# Designing a nanobody against a RelE/ParE family toxin

The target is a type II toxin-antitoxin system RelE/ParE family toxin from Bacteroidota.

Target sequence: MAKRKIVWTNSAKLELKEILIYWTNKTKSKTYSKKLSTSFSEAVNLLSQHPKIGRTTTTDENTRISIVRNYLIFYEATETQLIILSIWDARRDENDTDFDYT

Starting nanobody (VHH): QVQLQESGGGLVQPGGSLRLSCAASGFTFEDYFMYWVRQAPEKGLEWVSTINLDGSLIYYKDSVKGRFTVSRDNAKNTLYLQMNSLKPEDAAQYYCAKSPGDIGFIGDEGLSTLYRGQGTQVTVSS

This is the structural model for those sequences.
């Protein structure tokens, strides 16, 4: 399978960094934040090979969503790149997504 | 070795209810997204529901929303599907499935990456 180059937008990089710092501070340990970082890395690697795993949104047919733990990963795939657009906390940011869990 | 054992299928009339269970072993159940998927005769595998690690995020195929309820009991390593208001088009082999890693997804395109159990048959007829 062809593997796309993984590209993180500046906002996605900052969002991930803030998430990892939050958990390190909250738990007073790097244990969970390292586990979470590994989960994101594994997920993004899988998406680089299988970008259509995530469903497109109804508002933007180019944007796809996958989920890591409690976070939504918004991404786009071209022929050569997997572009990580943003990361949201799914429990607080699900107001206008294509997903309805009720 | 990962094991998923589905049960609770059977024959039901349209409008009836069934509750499916899936006993899981061979992995740390609480660390994985879990799925219900189904396959009708002569059709491909179809995504039904996704539930995250602690059940705080739950997603359903549009045609089953409001009728089906997925839940999990991490203390018992068990996944459930409560199916109400069953329709003939719900008749299928139902599979419990687990992700290969800490990724969750929705829809049909990622199903080939999932580990599935043997399945349990749901038949809906008058």
């Amino acid at each position: 399978m062809a593997k796309r180059k993984i590209v993180w937008t500046n906002s996605a990089k900052l969002e991930l960094k803030e998430i990892l710092i939050y958990w390190t501070n909250k738990t007073k340990s790097k244990t969970y934040s390292k586990k979470l970082s590994t989960s994101f890395s594994e997920a993004v690697n899988l998406l680089s090979q299988h970008p259509k795993i995530g469903r497109t949104t109804t508002t933007d047919e180019n944007t796809r969503i996958s989920i890591v733990r409690n976070y939504l990963i918004f991404y786009e795939a071209t022929e050569t790149q997997l572009i990580i657009l943003s990361i949201w906390d799914a429990r607080r940011d699900e107001n206008d997504t294509d997903f309805d869990y009720t | 070795q990962v094991q998923l054992q589905e049960s609770g299928g059977g024959l039901v009339q349209p409008g009836g209810s069934l509750r499916l269970s899936c006993a899981a072993s061979g992995f740390t159940f609480e660390d994985y997204f879990m799925y219900w998927v189904r396959q009708a005769p002569e059709k491909g595998l179809e995504w039904v529901s996704t539930i995250n690690l602690d059940g705080s995020l739950i997603y359903y195929k549009d045609s089953v929303k409001g009728r089906f309820t997925v839940s999990r009991d991490n203390a018992k390593n068990t996944l459930y599907l409560q199916m109400n208001s069953l329709k003939p088009e719900d008749a299928a082999q139902y599979y419990c499935a687990k992700s290969p890693g800490d990724i969750g997804f929705i829809g049909d395109e990622g199903l080939s990456t999932l580990y599935r159990g043997q399945g349990t048959q749901v038949t809906v007829s008058s």

The site centres on a target strand carrying Ser66 and Ile67. The binder's CDR3 loop meets this strand and nearby helical residues, while CDR1 and CDR2 lie around target Arg69 and Asn70. Numbering is sequential along each chain, not an antibody scheme.

All structures and outcomes here are computed, not measured. Each mutation is made on the working design, the best so far.

## CDR2, CDR3 and the target strand

I58Y replaces a CDR2 isoleucine that only grazes target Tyr101. Per the prediction, it appears to compromise binding and is dropped. The tyrosine finds no stable contact, though so small a loss hardly explains the result.

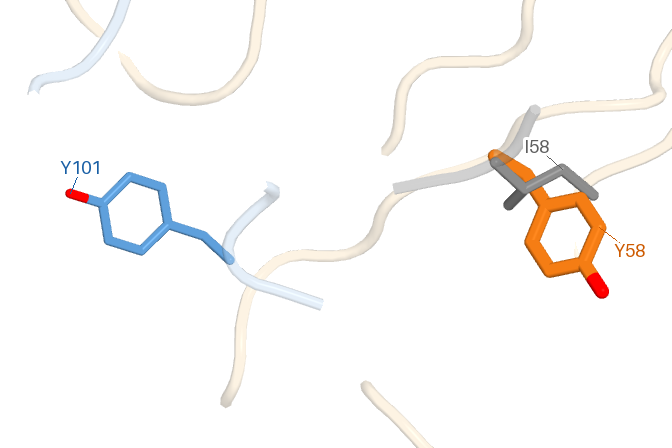
I58Y is shown near target Tyr101, with the old side chain gray, the new one orange and target residues blue. Only one of the repeated predictions is pictured each time, with dashes for its possible hydrogen bonds; some don't hold up in repeat predictions, and the text doesn't count them.

I106M changes a CDR3 residue resting on target Phe99. The model says it weakens the interface. Methionine lies against target Arg55, Ile67 and Tyr101 instead, and neighbouring binder residues gain contacts, so the cost may lie in leaving Phe99 or in greater flexibility.

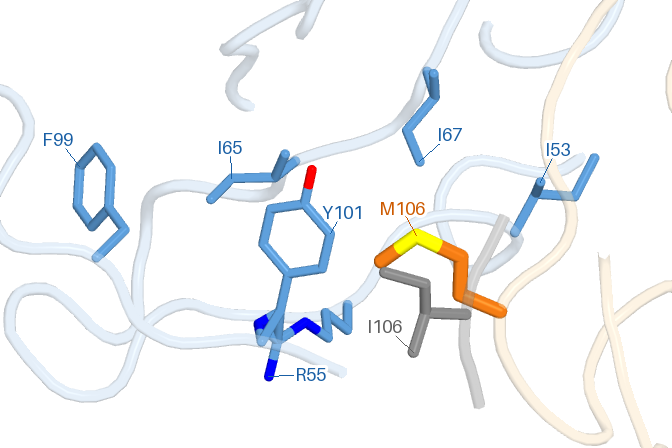
I106M is shown with target Arg55, Ile67, Phe99 and Tyr101.

G104Y adds a ring where the CDR3 backbone hydrogen-bonds to that of target Ile67. The effect on predicted binding is a large reduction. No reliable pose emerges, suggesting that tyrosine is too bulky here.

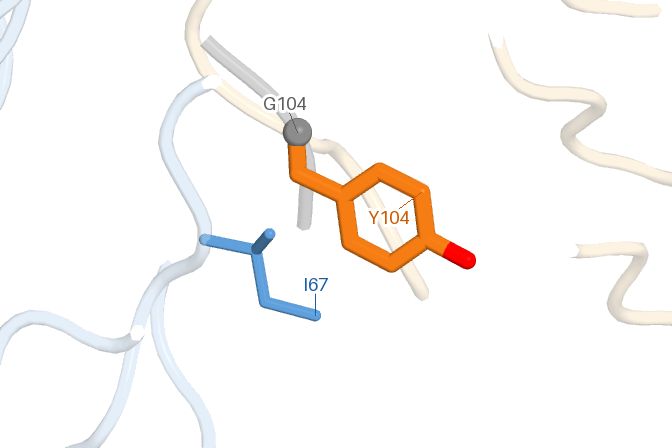
G104Y is shown beside target Ile67.

T113E puts a charge on a CDR3 position touching target Ile53. The variant is predicted to bind about as strongly and is not kept. Glutamate also reaches target His50, while binder Asn52 loses its hydrogen bond to target Asn70 and binder Glu109 leaves target Lys52.

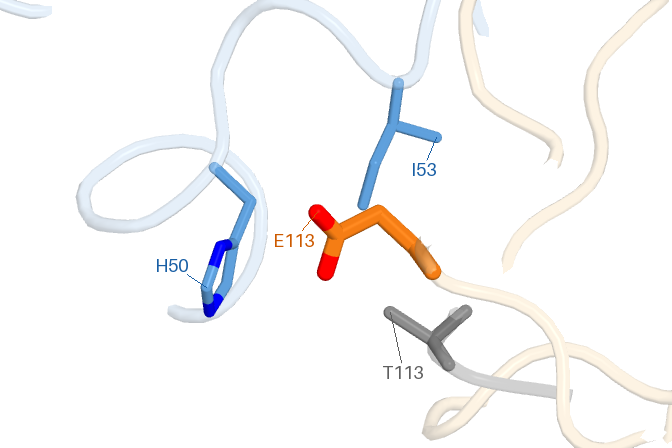
T113E is shown with target His50 and Ile53.

## Around target Arg69 and Asn70

Next is N52L, which removes the CDR2 amide that hydrogen-bonds to target Asn70. The result is a looser predicted binder. Leucine only skims target Ile67, Arg69 and Asn70, and binder Ser56 also loses its bond to Asn70. This spot probably suits a small polar group.

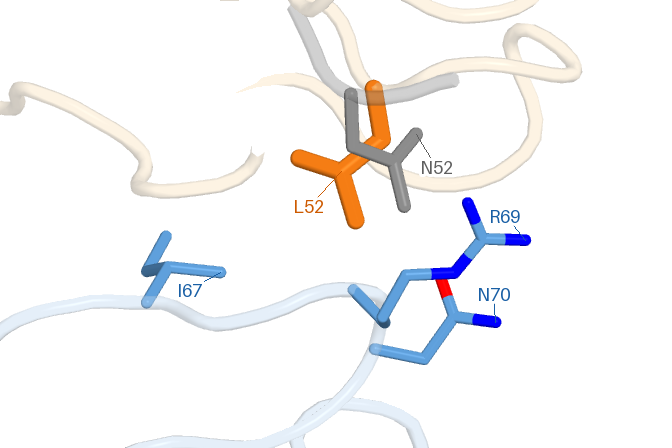
N52L is shown with target Ile67, Arg69 and Asn70.

F33R replaces the CDR1 ring lying against target Ile67 and Arg69. By the calculation, it appears to compromise binding severely. The binder has no dependable pose, plausibly because a nonpolar contact gives way to a positive charge beside Arg69.

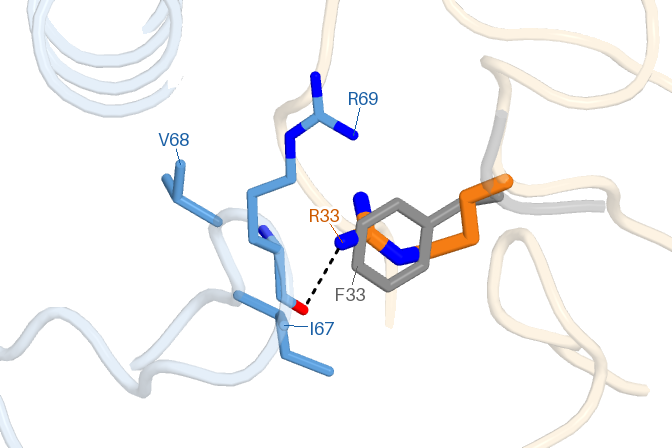
F33R is shown with target Ile67, Val68 and Arg69.

## The flanks of the site

E109G strips away a CDR3 side chain that leans on target Lys52. The model says it strengthens the interface, and it joins the working design. Glycine scarcely meets target Lys52 and Ile53, so the gain may come from backbone freedom.

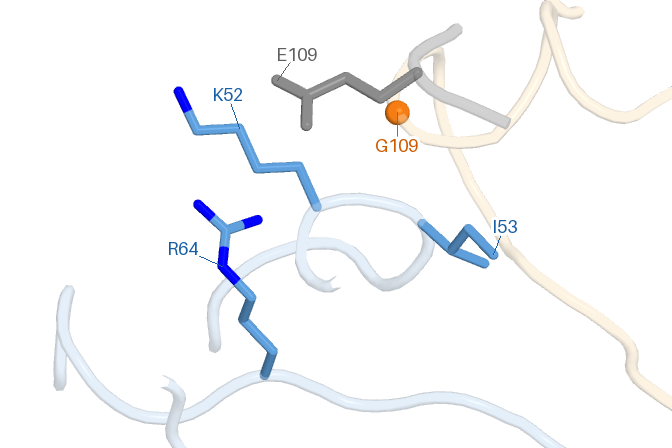
E109G is shown with target Lys52, Ile53 and Arg64.

Y59R exchanges a CDR2 ring that sits against target Ile67. Judged against the working design, the effect on computed binding is a reduction. Arginine lies on target Tyr101 instead, probably leaving the hydrophobic Ile67 less covered.

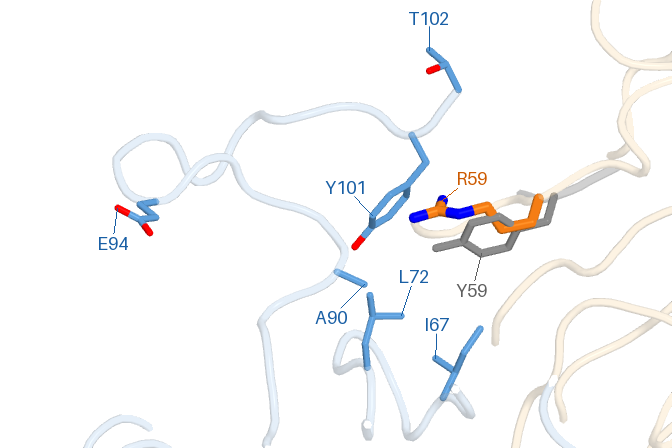
Y59R is shown with target Ile67, Leu72 and Tyr101.

T113F enlarges the binder threonine, which now touches target His50 and Ile53. The variant is expected to bind about as strongly and is set aside. The ring adds target Leu46, but extra nonpolar contact here seems to offer little.

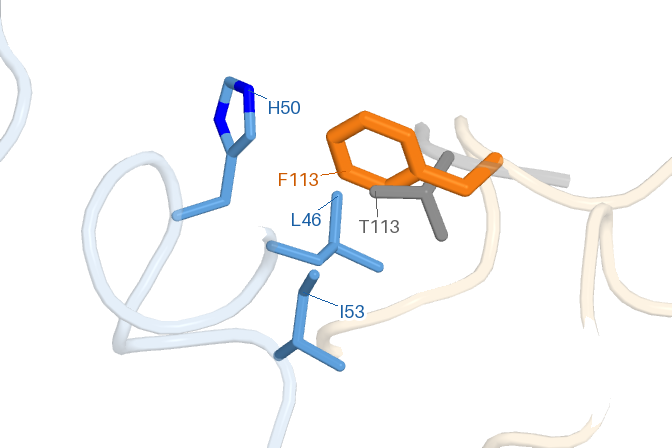
T113F is shown with target Leu46, His50 and Ile53.

## CDR3 between strand and helix

G104N places an amide on the binder glycine whose backbone pairs with target Ile67. The resulting design is a tighter predicted binder and is carried forward. Asparagine keeps the backbone bond and also nestles against Ile67. That may outweigh losing the salt bridge from binder Asp31 to target Lys35 and the hydrogen bond from binder Ser56 to target Asn70.

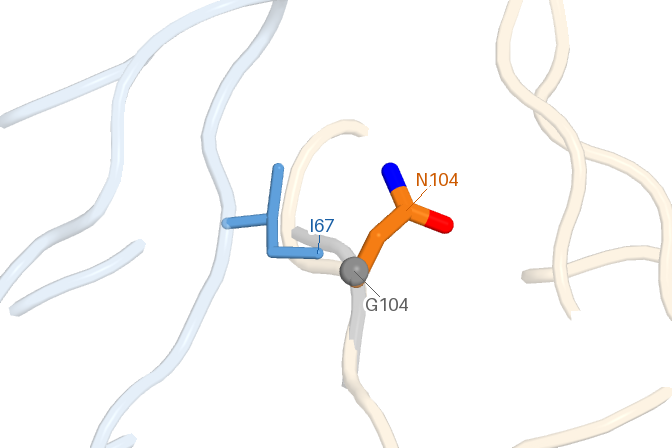
G104N is shown beside target Ile67.

I103L reshapes the binder side chain contacting target Ala43, Leu47 and Ser66. Per the prediction, it appears to boost binding and is kept. Leucine meets target Ala43, Leu46, Leu47 and Ile53, so branching farther from the backbone probably fits this hydrophobic pocket better. Binder Asp102 also no longer sits close to the like charge of target Glu42.

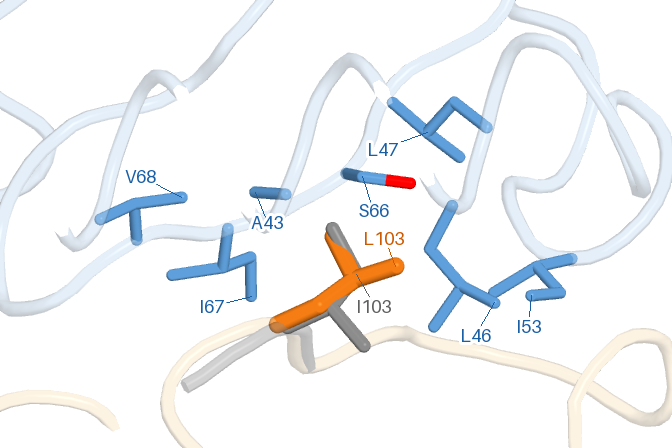
I103L is shown with target Ala43, Leu46, Leu47, Ile53 and Ser66.

D102Q neutralises the binder aspartate that hydrogen-bonds to target Ser39 and forms a salt bridge with target Arg69. The model says the interface stays about as strong, and aspartate remains. Glutamine touches Ser39 but makes neither bond, suggesting that these bonds barely repay the cost of shedding water.

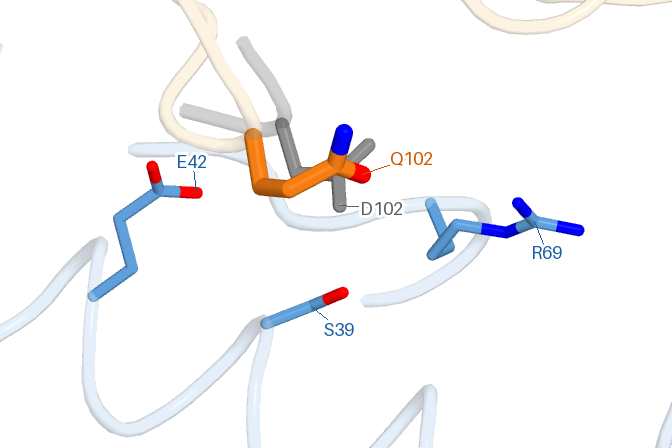
D102Q is shown with target Ser39, Glu42 and Arg69.

## Beside target Arg91 and Lys52

S56L enlarges a CDR2 serine resting against target Arg91. Its effect on predicted binding is neutral, so serine stays. Leucine rests on the same arginine and finds no new partner.

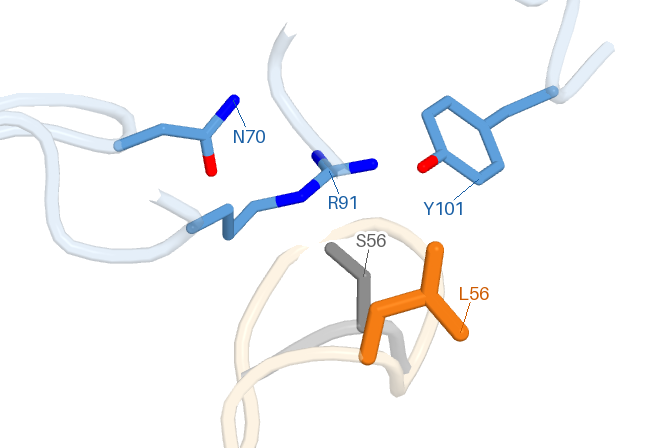
S56L is shown with target Asn70, Arg91 and Tyr101.

G109A adds a methyl group to the binder glycine that brushes target Lys52 and Ile53. The variant is predicted to bind less strongly. Alanine only grazes these and target Gly54; binder Thr113 gains contact with Ile53, and binder Asp102 nears target Glu42. With glutamate also trailing glycine, the loop may favor a shape that glycine adopts most easily.

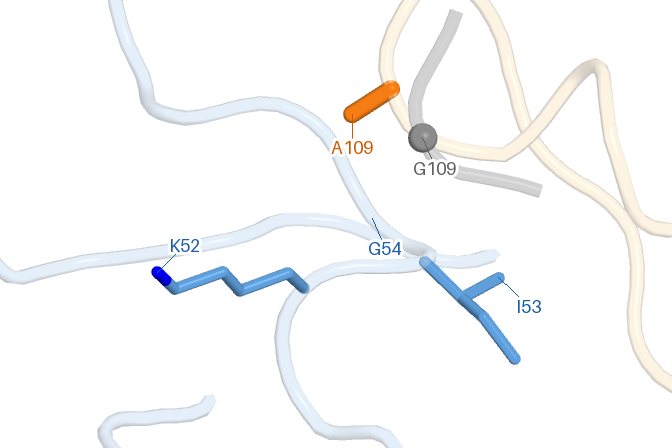
G109A is shown with target Lys52, Ile53 and Gly54.

## The hydrophobic pocket and adjoining strand

L103N puts a polar group on the binder position seated among target Ala43, Leu46, Leu47 and Ile53. It gives a far looser predicted binder. Asparagine holds no lasting contact and the pose shifts, parting binder Leu57 from target Arg91 and binder Asp102 from target Arg69. The pocket likely cannot satisfy an amide's hydrogen bonds.

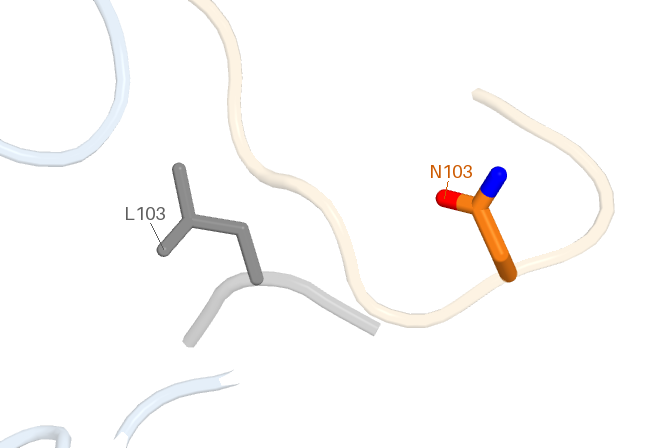
L103N is shown with the old binder laid onto the new pose and no target residue close enough to draw.

L103Y swaps the same pocket-filling leucine for an aromatic ring. By the calculation, it appears to compromise binding greatly. Tyrosine lies on target Glu42, Ala43 and Val68 in a shifted pose. New backbone bonds form to target Arg69 and Ser66, but packing on target Arg91 and Ser39 is lost. The ring is probably too large for the pocket.

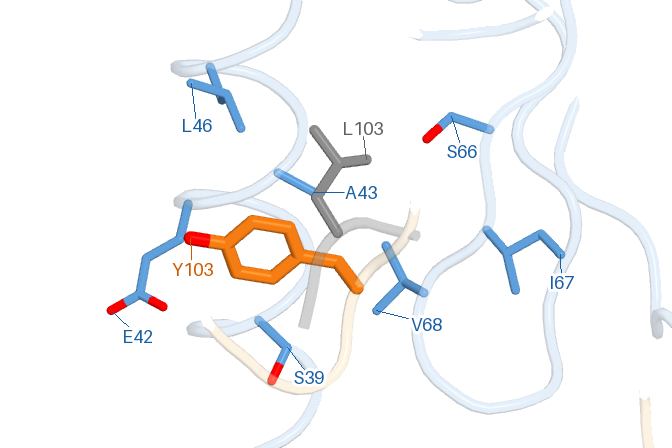
L103Y is shown with target Glu42, Ala43, Leu46 and Val68.

N104G restores glycine where the binder backbone pairs with target Ile67. The model says it weakens the interface, so asparagine stays. The backbone bond survives and binder Ser56 regains its bond to target Asn70, but binder Asp102 approaches target Glu42. Asparagine may help position the loop, though the contacts leave this open.

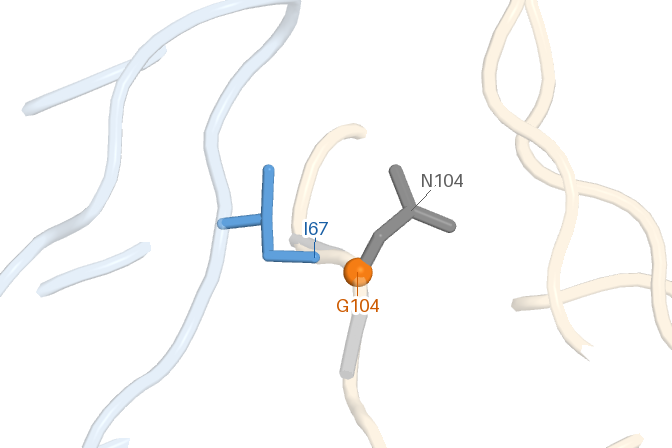
N104G is shown beside target Ile67.

L103V shortens the binder side chain spanning target Ala43, Leu46, Leu47 and Ile53. The effect on computed binding is a reduction. Valine reaches only Ala43 and Leu46, likely underfilling the pocket. Binder Asp102 also loses its salt bridge and nears target Glu42.

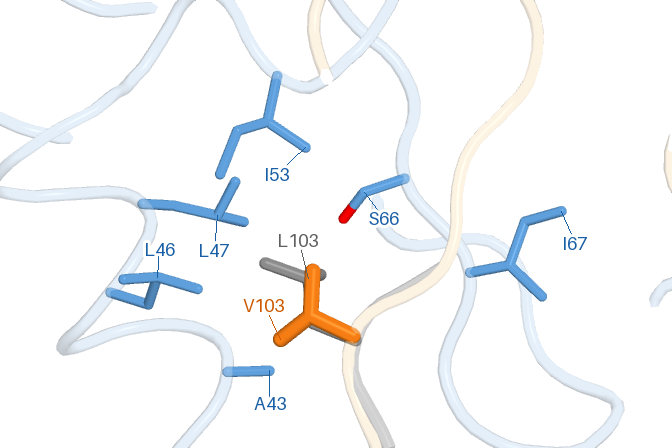
L103V is shown with target Ala43, Leu46, Leu47 and Ile53.

## The CDR2 edge

D54L replaces a binder aspartate in only glancing contact with target Arg91. The variant is predicted to bind far less strongly. Leucine makes no persistent contact, and the contacts do not explain so large a loss. Aspartate may support the CDR2 turn or complement the target's nearby positive charge.

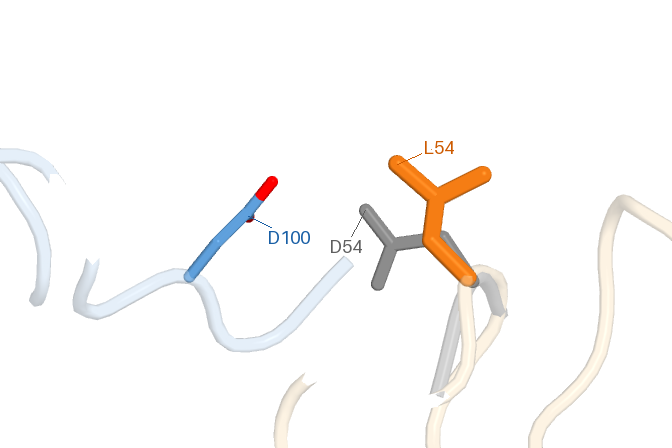
D54L is shown near target Asp100, with the old binder laid onto the new pose.

## The whole interface

The best design carries E109G+G104N+I103L. Its predicted binding is far better than that of the starting nanobody, and its interface is modelled with confidence.

Final sequence: QVQLQESGGGLVQPGGSLRLSCAASGFTFEDYFMYWVRQAPEKGLEWVSTINLDGSLIYYKDSVKGRFTVSRDNAKNTLYLQMNSLKPEDAAQYYCAKSPGDLNFIGDGGLSTLYRGQGTQVTVSS

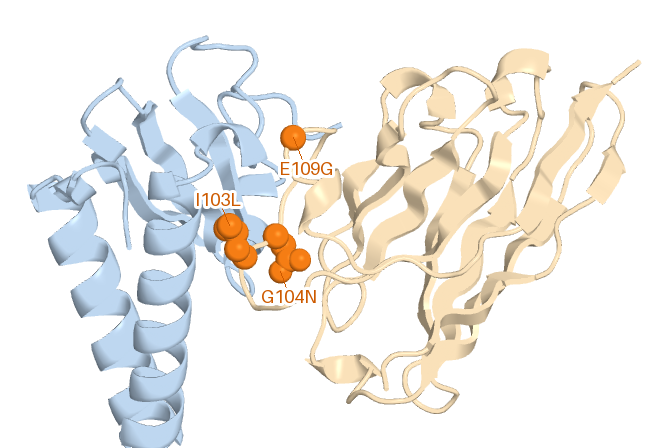
The final complex is shown with the target pale blue, the binder pale orange and the side chains changed by E109G+G104N+I103L as orange spheres.

The predictions favor a medium-sized aliphatic side chain at binder position 103, with leucine best filling the pocket of target Ala43, Leu46, Leu47 and Ile53. Beside it, they favor asparagine at 104, its backbone paired with target Ile67. Elsewhere in CDR3 they prefer isoleucine at 106 and glycine at 109.

In the binder's other loops, they favor the aromatic Phe33 and Tyr59 against target Ile67, polar Asn52 facing target Asn70, and Asp54 despite its slight contact. Binder Leu57 and Phe105 also line the interface but are untested. Positions 56, 102 and 113 tolerate the substitutions tried, without gain.

The predictions disfavor polar, short or bulky residues at binder position 103, tyrosine at 104 or 58, arginine in place of the aromatics at 33 and 59, and leucine at 52 or 54. Overall, they reward side chains that fit the site more than side chains that simply add contacts.